Student: The target is holo-[acyl-carrier-protein] synthase from Treponema: MVLGIGVDIVKVQRFNSWIQNRKLVERFFSAEEVKILDSKVGVAQSLAARFAAKEAFGKALGTGIRNFELKEVEVKKDSLGKPFLQVSGAAKKLCETVGVEKIHLSISHEKEYAVAFIVLETA
The starting antibody Fv, numbered sequentially along each chain, is: VH: EVQLQQSGAELVKPGASVKLSCTASGFTSINSAIHWVKQRPEQGLEWIGRIDLNDGEIKYDPKFQGKATITADTSSNAAYLQLSSLTSEDTAVYFCARRGSGGFYWGQGTLVTVSS VL: DIVLTQSPASLAVSLGQRATISCRASESVDLGRFKVLHWYQQKPGQPPKLLIYRASNLASGIPTRFSGSGSRTDFTLTINPVEADDVATYYCQQQKGFPLAFGGGTKLEIK

Here is the predicted structure of the unmutated complex.
Amino acid sequence: MVLGIGVDIVKVQRFNSWIQNRKLVERFFSAEEVKILDSKVGVAQSLAARFAAKEAFGKALGTGIRNFELKEVEVKKDSLGKPFLQVSGAAKKLCETVGVEKIHLSISHEKEYAVAFIVLETA
Amino acid sequence: EVQLQQSGAELVKPGASVKLSCTASGFTSINSAIHWVKQRPEQGLEWIGRIDLNDGEIKYDPKFQGKATITADTSSNAAYLQLSSLTSEDTAVYFCARRGSGGFYWGQGTLVTVSS
Amino acid sequence: DIVLTQSPASLAVSLGQRATISCRASESVDLGRFKVLHWYQQKPGQPPKLLIYRASNLASGIPTRFSGSGSRTDFTLTINPVEADDVATYYCQQQKGFPLAFGGGTKLEIK
């Protein structure tokens, strides 16, 4: 059963200045995600896509007040390269409180924009 | 499907300790906590605490700190409730429980009887 | 700590009539659009059984004569019509914050 859905769209160029500012990235991205800054290609696109996913997650919850940090919502990839979300800390606690069982993520992007779509599933 | 299996009834003497077990299936990365609840004969329900099997975080109701110790074995998807320095006030049914879409799904309960 | 106060402590209702059970929280149990309050039925010798989750959602397999309503601090469980099988103790529970808490219970009897 669907508990909530969220979508967010982000301009890739917003993140062009972030590439040179590791501390800014560290405010919103997990330590593992910050490693994207070491990539040679598509860094701004990757940051934009992940940021859109984190924002879409908050929209899908719909709890009114964000009681978690965006870095607690980590975008990971499976062995086939498919993105998925992992939550920790306060974000995980909110999911438990409202009854989230599964989080589904889809990301699409092109040169100018990234979009992320979240479906929160309950039992 | 979610199933909770609890260990069998215990008859114990005052001052002893007892360790109760609860195994569960169907954990996810988000729904990974096991809760413990006490019910004395003819009395209401008291939340004791919970443990998250994924990250190890434990929470207690303050009134059970020092009485109850919650542990887990993630390899067997089991949680344990240890009760120390048993008195007649500890005679109760102890339930383990787990969240569903909201609320709890409950184990069958374990009766602990503290008797001289 | 969030304290839940149920009323009445016991209730006698004729078959076919309406039973109303109240649960009041010492502070709001709402978390945005979610009302993190649940209702259980418990018969002697059995574990509690989930009736209503998040204030108004009927649990699987529960008859539609059970319903829940309310928000923030004031919540109601309604049984209409009451049947003989409904003789039990009913508990509310909040799961918004630790420590989790139950109401004191309401024992329903047939008059």
């Amino acid at each position: 059963m669907v508990l909530g859905i969220g979508v967010d769209i982000v301009k890739v160029q917003r993140f062009n200045s972030w590439i040179q500012n590791r501390k800014l990235v560290e405010r919103f991205f997990s330590a593992e995600e910050v490693k994207i800054l070491d990539s040679k290609v598509g860094v701004a696109q990757s940051l934009a896509a992940r940021f859109a996913a984190k924002e879409a997650f908050g929209k899908a919850l719909g709890t009114g007040i964000r009681n978690f940090e965006l870095k607690e919502v980590e975008v990971k990839k499976d062995s086939l390269g498919k993105p998925f979300l992992q939550v920790s800390g306060a974000a995980k606690k909110l999911c438990e409180t409202v009854g989230v069982e599964k989080i589904h993520l889809s990301i699409s992007h092109e040169k100018e924009y990234a979009v992320a779509f979240i479906v929160l599933e309950t039992a | 499907e979610v199933q909770l299996q609890q260990s069998g009834a215990e008859l114990v003497k005052p001052g002893a300790s007892v360790k109760l077990s609860c195994t569960a299936s169907g954990f996810t990365s988000i729904n990974s906590a096991i809760h413990w609840v006490k019910q004395r004969p003819e009395q209401g329900l008291e939340w004791i605490g919970r443990i998250d099997l994924n990250d190890g975080e434990i929470k207690y109701d303050p009134k059970f700190q020092g009485k109850a110790t919650i542990t887990a074995d993630t390899s067997s998807n089991a949680a344990y409730l240890q009760l120390s320095s048993l008195t007649s006030e500890d005679t109760a049914v102890y339930f383990c429980a787990r969240r569903g879409s909201g609320g709890f799904y409950w184990g069958q309960g374990t009766l602990v009887t503290v008797s001289s | 700590d969030i304290v839940l106060t149920q009323s009445p402590a016991s209730l006698a209702v004729s078959l076919g009539q309406r039973a109303t059970i109240s649960c009041r929280a010492s502070e709001s149990v709402d978390l945005g659009r979610f009302k993190v309050l649940h209702w259980y039925q418990q018969k002697p010798g059995q574990p509690p059984k989930l009736l209503i989750y998040r204030a108004s959602n009927l649990a699987s397999g529960i008859p539609t004569r059970f319903s829940g309503s309310g928000s923030r601090t004031d919540f109601t469980l309604t049984i209409n019509p009451v049947e003989a099988d409904d003789v039990a103790t009913y508990y509310c529970q909040q799961q918004k914050g630790f420590p989790l808490a139950f109401g004191g219970g309401t024992k329903l009897e047939i008059k």
How does it sit?

Tutor: All structures and binding effects here are computed, not measured in a laboratory. Heavy I30 rests against target C95, V100 and I103. Heavy D52 and D55 form salt bridges with target K92, and heavy R50 with target E96. Light CDR-L1 lies across target L3, T63, T97 and V98. Each mutant is compared with the template, the best design so far.

Student: How do heavy I30->R and light F98->I change binding?

Tutor: They erode predicted binding. The arginine still reaches target V100 and I103 but leaves C95, and heavy S29 loses its backbone hydrogen bond to target K92. A charge may suit this greasy patch poorly. Light 98 makes no lasting contact either way, though an indirect effect is possible.

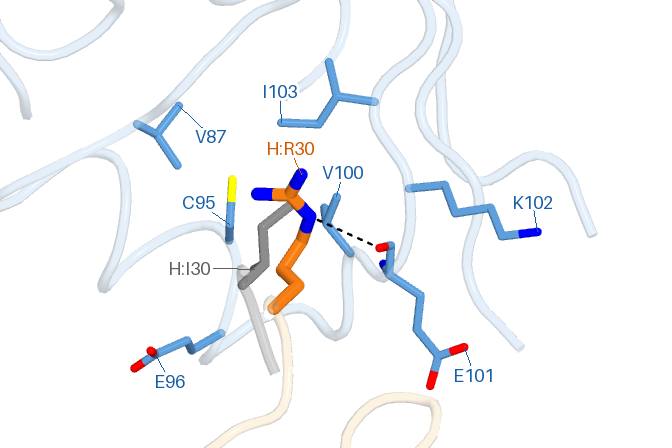
Heavy I30->R near target C95, V100 and I103, with the old side chain gray, the new orange and the target blue. Here and below, any dashes link polar atoms that lie close in one sampled model; the description keeps to bonds found in a majority of the models.

Student: Tell me plainly whether light G32->A with light R54->S helps or harms.

Tutor: Neither, really, in the prediction. Their hydrogen bonds to the backbone of target T63 and V98 disappear, while heavy S101 gains one to target E101 and light Y53 meets target M1. These may compensate.

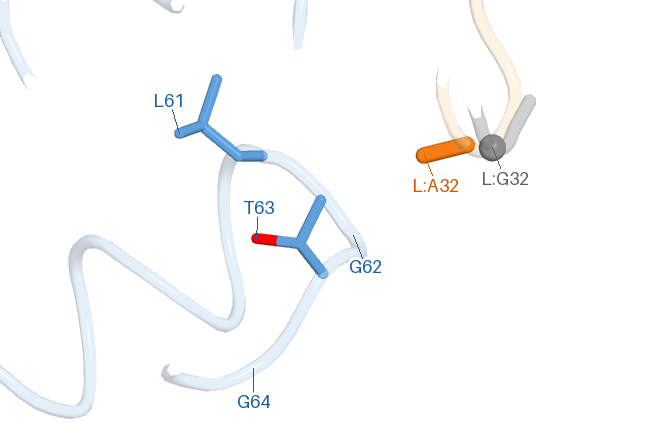
Light G32->A beside target G62 and T63.

Student: Would ordering heavy D55->N with light R54->Y give me a better binder?

Tutor: No, a worse one is expected. The tyrosine bonds to the backbone of target T97, V98 and G99, but neutral asparagine gives up the salt bridge to target K92. That loss may outweigh the gains, though neither replacement is isolated.

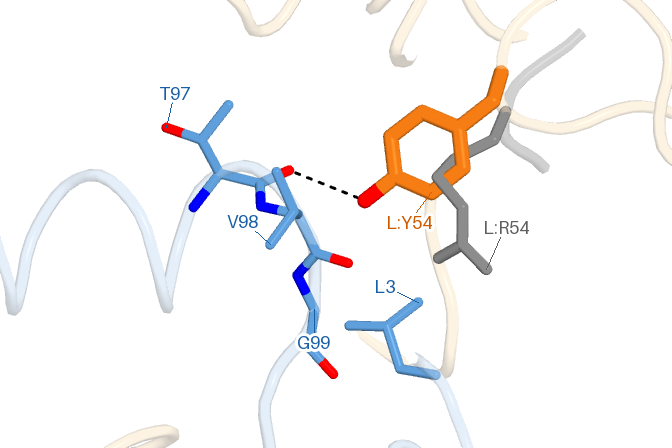
Light R54->Y beside target T97, V98 and G99.

Student: What do heavy I30->F and light L31->I do to binding?

Tutor: They weaken it in the model. Phenylalanine touches more of the target, adding V87, K92 and E96, yet heavy S29, N31 and R50 lose polar contacts, perhaps displaced by the ring. Light 31 trades target T63 and T97 for L94. More contact need not mean a better fit.

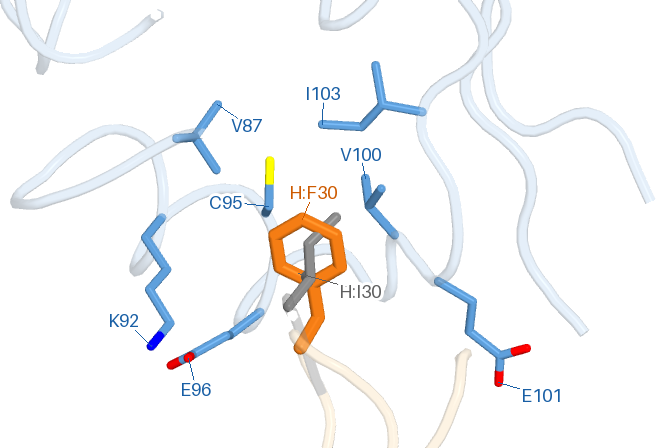
Heavy I30->F among target V87, C95, V100 and I103.

Student: Does heavy T28->D with heavy S101->P help or harm?

Tutor: Neither, by the computation. Aspartate only grazes target E101, as threonine does, and proline settles against target A123. Heavy N31 shifts its hydrogen bond from target E101 to the V100 backbone, while heavy S29 and I30 each give up some contact.

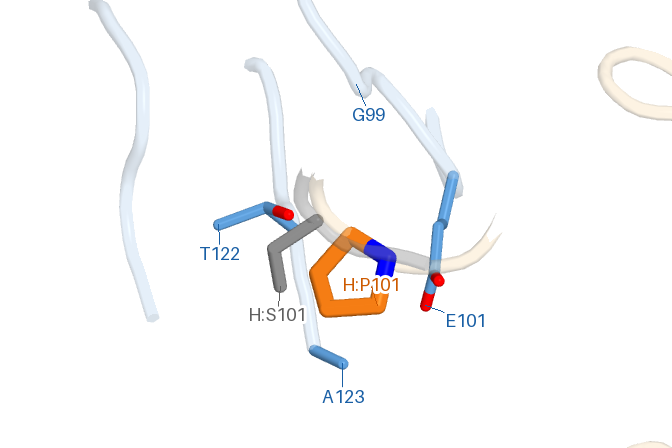
Heavy S101->P near target T122 and A123.

Student: Would light L31->G with light V36->W be a better binder?

Tutor: No, it is predicted to be worse. Glycine has no side chain to cover target T63 and T97, and tryptophan meets target G99 instead of T97. The binder shifts, and heavy R50 and R99 lose target E96. Removing bulk here and adding it there plausibly unseats the Fv.

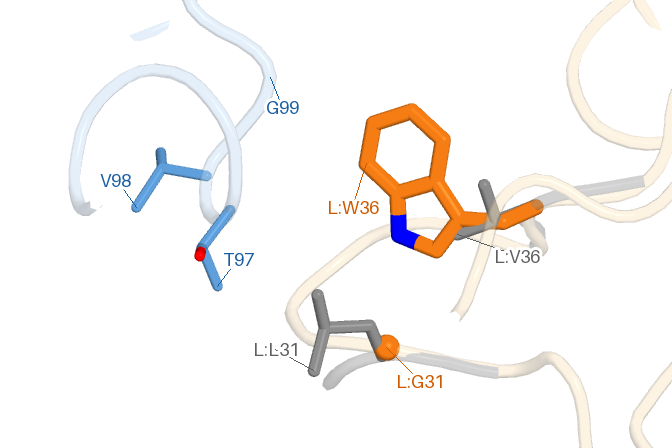
Light V36->W and L31->G near target T97, V98 and G99, with the old binder laid onto the new pose.

Student: How do heavy T28->D and heavy A33->Y affect binding?

Tutor: They boost predicted binding, and this mutant becomes the template. Tyrosine lies against target K92 and E96, which alanine does not reach. The aspartate now forms a salt bridge with target K102, and heavy S29 hydrogen-bonds to target E101, although heavy R50 loses its bridge to target E96. The same aspartate brings no gain alongside heavy S101->P, so the ring may help position the loop.

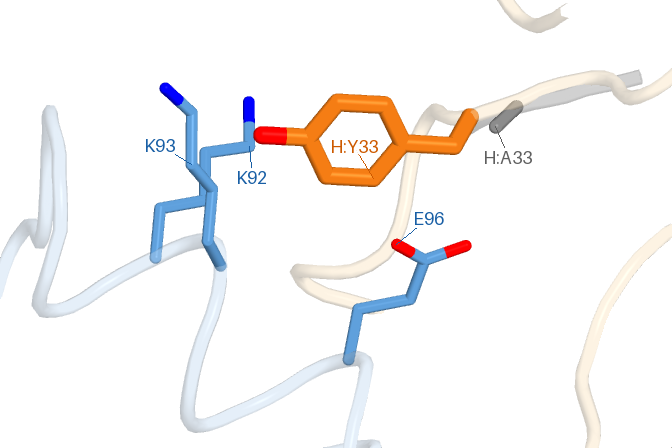
Heavy A33->Y beside target K92, K93 and E96.

Student: Is heavy R50->K with heavy E57->Y a help or a harm?

Tutor: Neither, the model says. Lysine replaces an arginine uncomfortably close to target K93 and pairs with target E96. Tyrosine keeps contact with target K93 but forfeits glutamate's salt bridge to it. It looks like an even trade.

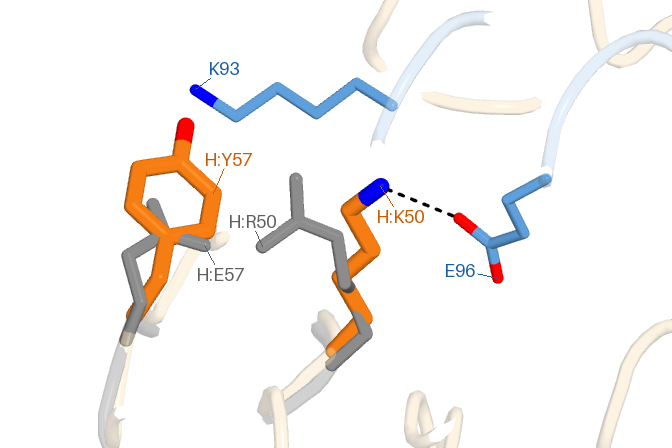
Heavy R50->K and E57->Y near target K93 and E96.

Student: Should I expect a better binder from heavy R99->A with light Q95->M?

Tutor: Yes, a better one is predicted, and it is the new template. Alanine surrenders arginine's hydrogen bonds to the backbone of target E96 and T97 but still touches E96. Methionine, replacing a glutamine that only skims target T97, also nestles against E96, as does heavy N31. Removing a long side chain may allow a snugger fit, but the credit belongs to the pair.

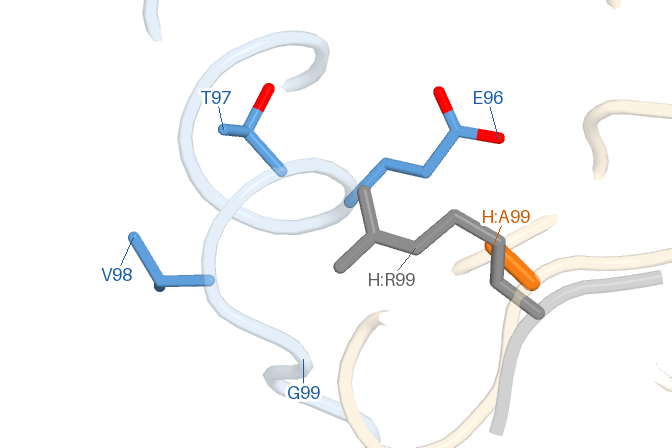
Heavy R99->A near target E96 and T97.

Student: What happens to binding with heavy N31->L and heavy S101->R?

Tutor: Predicted binding stays about as it is. Leucine keeps target E96 and adds C95, while arginine, unlike the loosely placed serine, bonds to the target A123 backbone. Heavy D28 loses some contact with target K102, and the additions bring no net benefit.

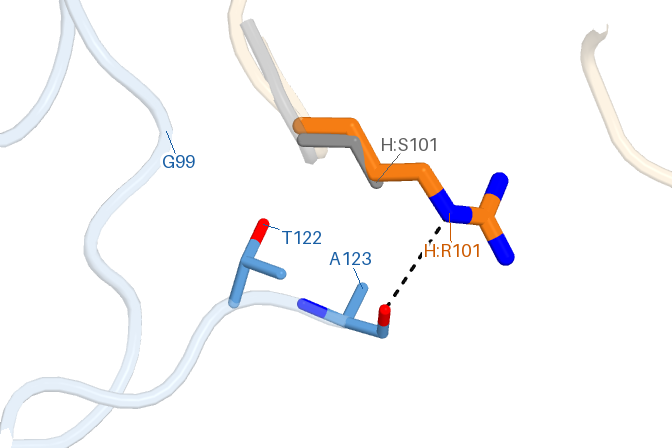
Heavy S101->R near target T122 and A123.

Student: Do heavy N31->K and light Y53->D help or harm?

Tutor: They harm predicted binding badly. Lysine leaves target E96 for E101, the heavy D28 bridge to target K102 breaks, and heavy S29 loses its bond to the target E101 backbone. Aspartate drops tyrosine's faint contact with target M1. Since leucine is tolerated at heavy 31, lysine's charge or length may disturb the loop, though the light replacement could contribute.

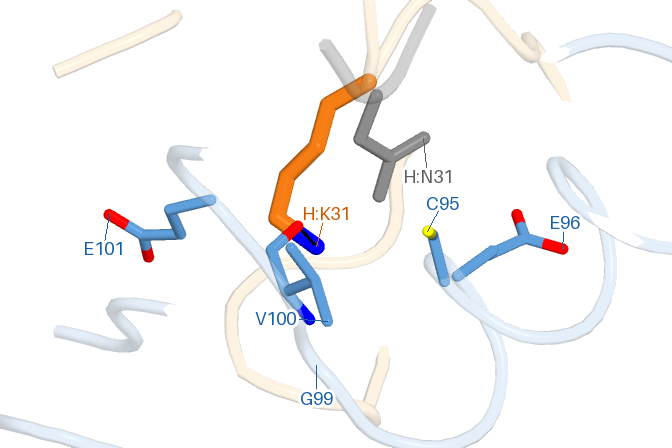
Heavy N31->K near target E96 and E101.

Student: Would heavy N54->L with heavy E57->W be worth ordering?

Tutor: No, it is modelled as a far worse binder. Leucine, like asparagine, just brushes target K92, while tryptophan loses target K93 altogether. Heavy D28 and S29 again lose their bonds to target K102 and the E101 backbone. The earlier tyrosine mutant also lacks the K93 bridge without suffering, so that loss alone is an unlikely explanation.

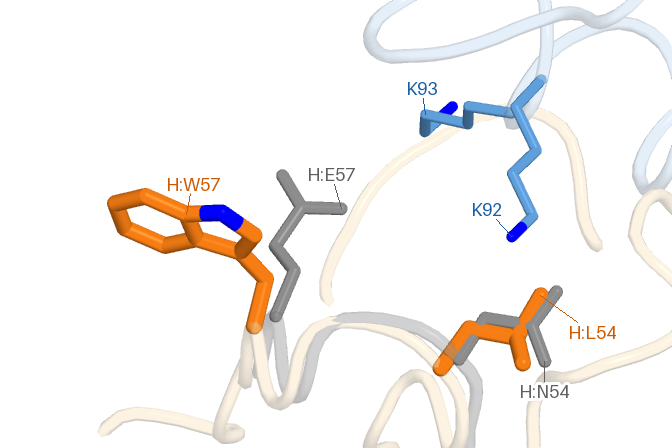
Heavy N54->L and E57->W near target K92 and K93.

Student: How does binding respond to heavy A99->F and heavy S101->A?

Tutor: It is essentially unchanged in the prediction. Despite its size, phenylalanine makes less contact with target E96 than alanine, and heavy N31 loses that residue. The new alanine at heavy 101 touches target E101 and bonds to it through its own backbone, perhaps offsetting this.

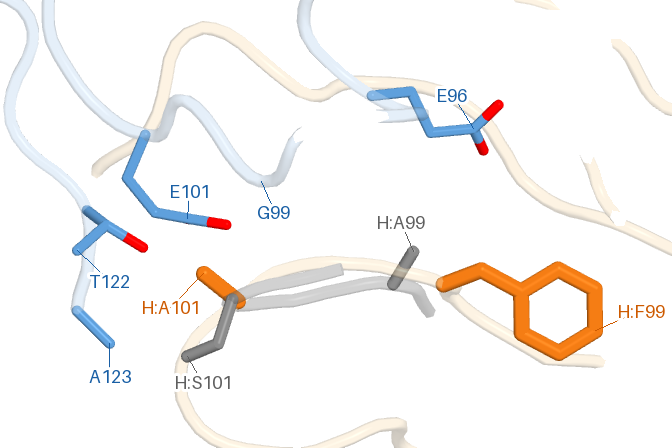
Heavy S101->A and A99->F near target E96 and E101.

Student: Plainly, do heavy S29->L and heavy R98->Y help or harm?

Tutor: They harm computed binding. Serine hydrogen-bonds to target E101 and arginine forms a salt bridge with it, whereas neither replacement stays in contact. Heavy I30 loses its backbone bond there too, and heavy D28 lets go of target K102. The acidic residue seems to need its polar partners.

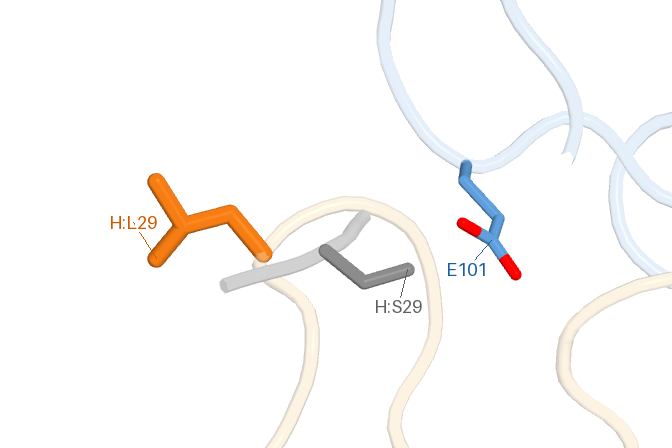
Heavy S29->L beside target E101.

Student: Which design is best overall?

Tutor: The template with heavy T28->D, A33->Y and R99->A and light Q95->M. It is predicted to bind far better than the start, with a confidently modelled interface. Its sequence is: VH: EVQLQQSGAELVKPGASVKLSCTASGFDSINSYIHWVKQRPEQGLEWIGRIDLNDGEIKYDPKFQGKATITADTSSNAAYLQLSSLTSEDTAVYFCARAGSGGFYWGQGTLVTVSS VL: DIVLTQSPASLAVSLGQRATISCRASESVDLGRFKVLHWYQQKPGQPPKLLIYRASNLASGIPTRFSGSGSRTDFTLTINPVEADDVATYYCQQMKGFPLAFGGGTKLEIK

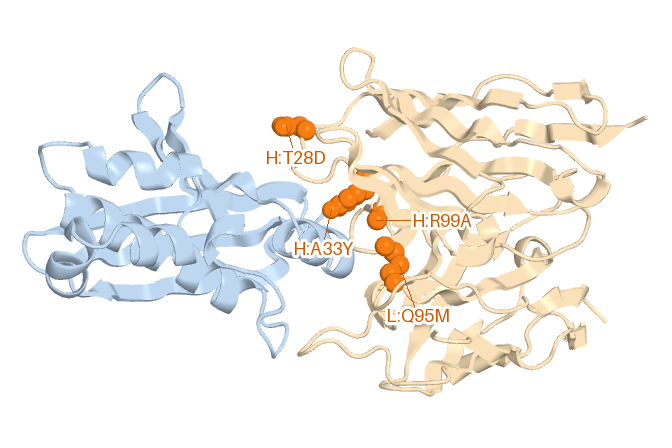
The whole final complex, target pale blue and binder pale orange, with side chains that differ from the start as orange spheres.

Student: What does this target want from a binder?

Tutor: The predictions favor a close-fitting heavy CDR-H1: acidic D28 for target K102, small polar S29 for target E101, branched hydrophobic I30 for target C95, V100 and I103, and aromatic Y33 across target K92, K93 and E96. They favor matching charges around it, with heavy R98 facing target E101 and heavy D52 and E57 facing target K92 and K93. Heavy A99 and light M95 together suit target E96. On the light chain, hydrophobic L31, F34 and V36 cover target L3, T63, L94, T97 and V98, while R33 bonds to the target backbone. Heavy 101 tolerates varied side chains.

With the caveat that every replacement comes paired, the predictions argue against arginine or phenylalanine at heavy 30, lysine at heavy 31, neutralizing heavy D55, large hydrophobic residues at heavy 54 and 57 together, and reshaping light 31 and 36. They also discourage stripping target E101 of its partners or breaking the bridge to target K102.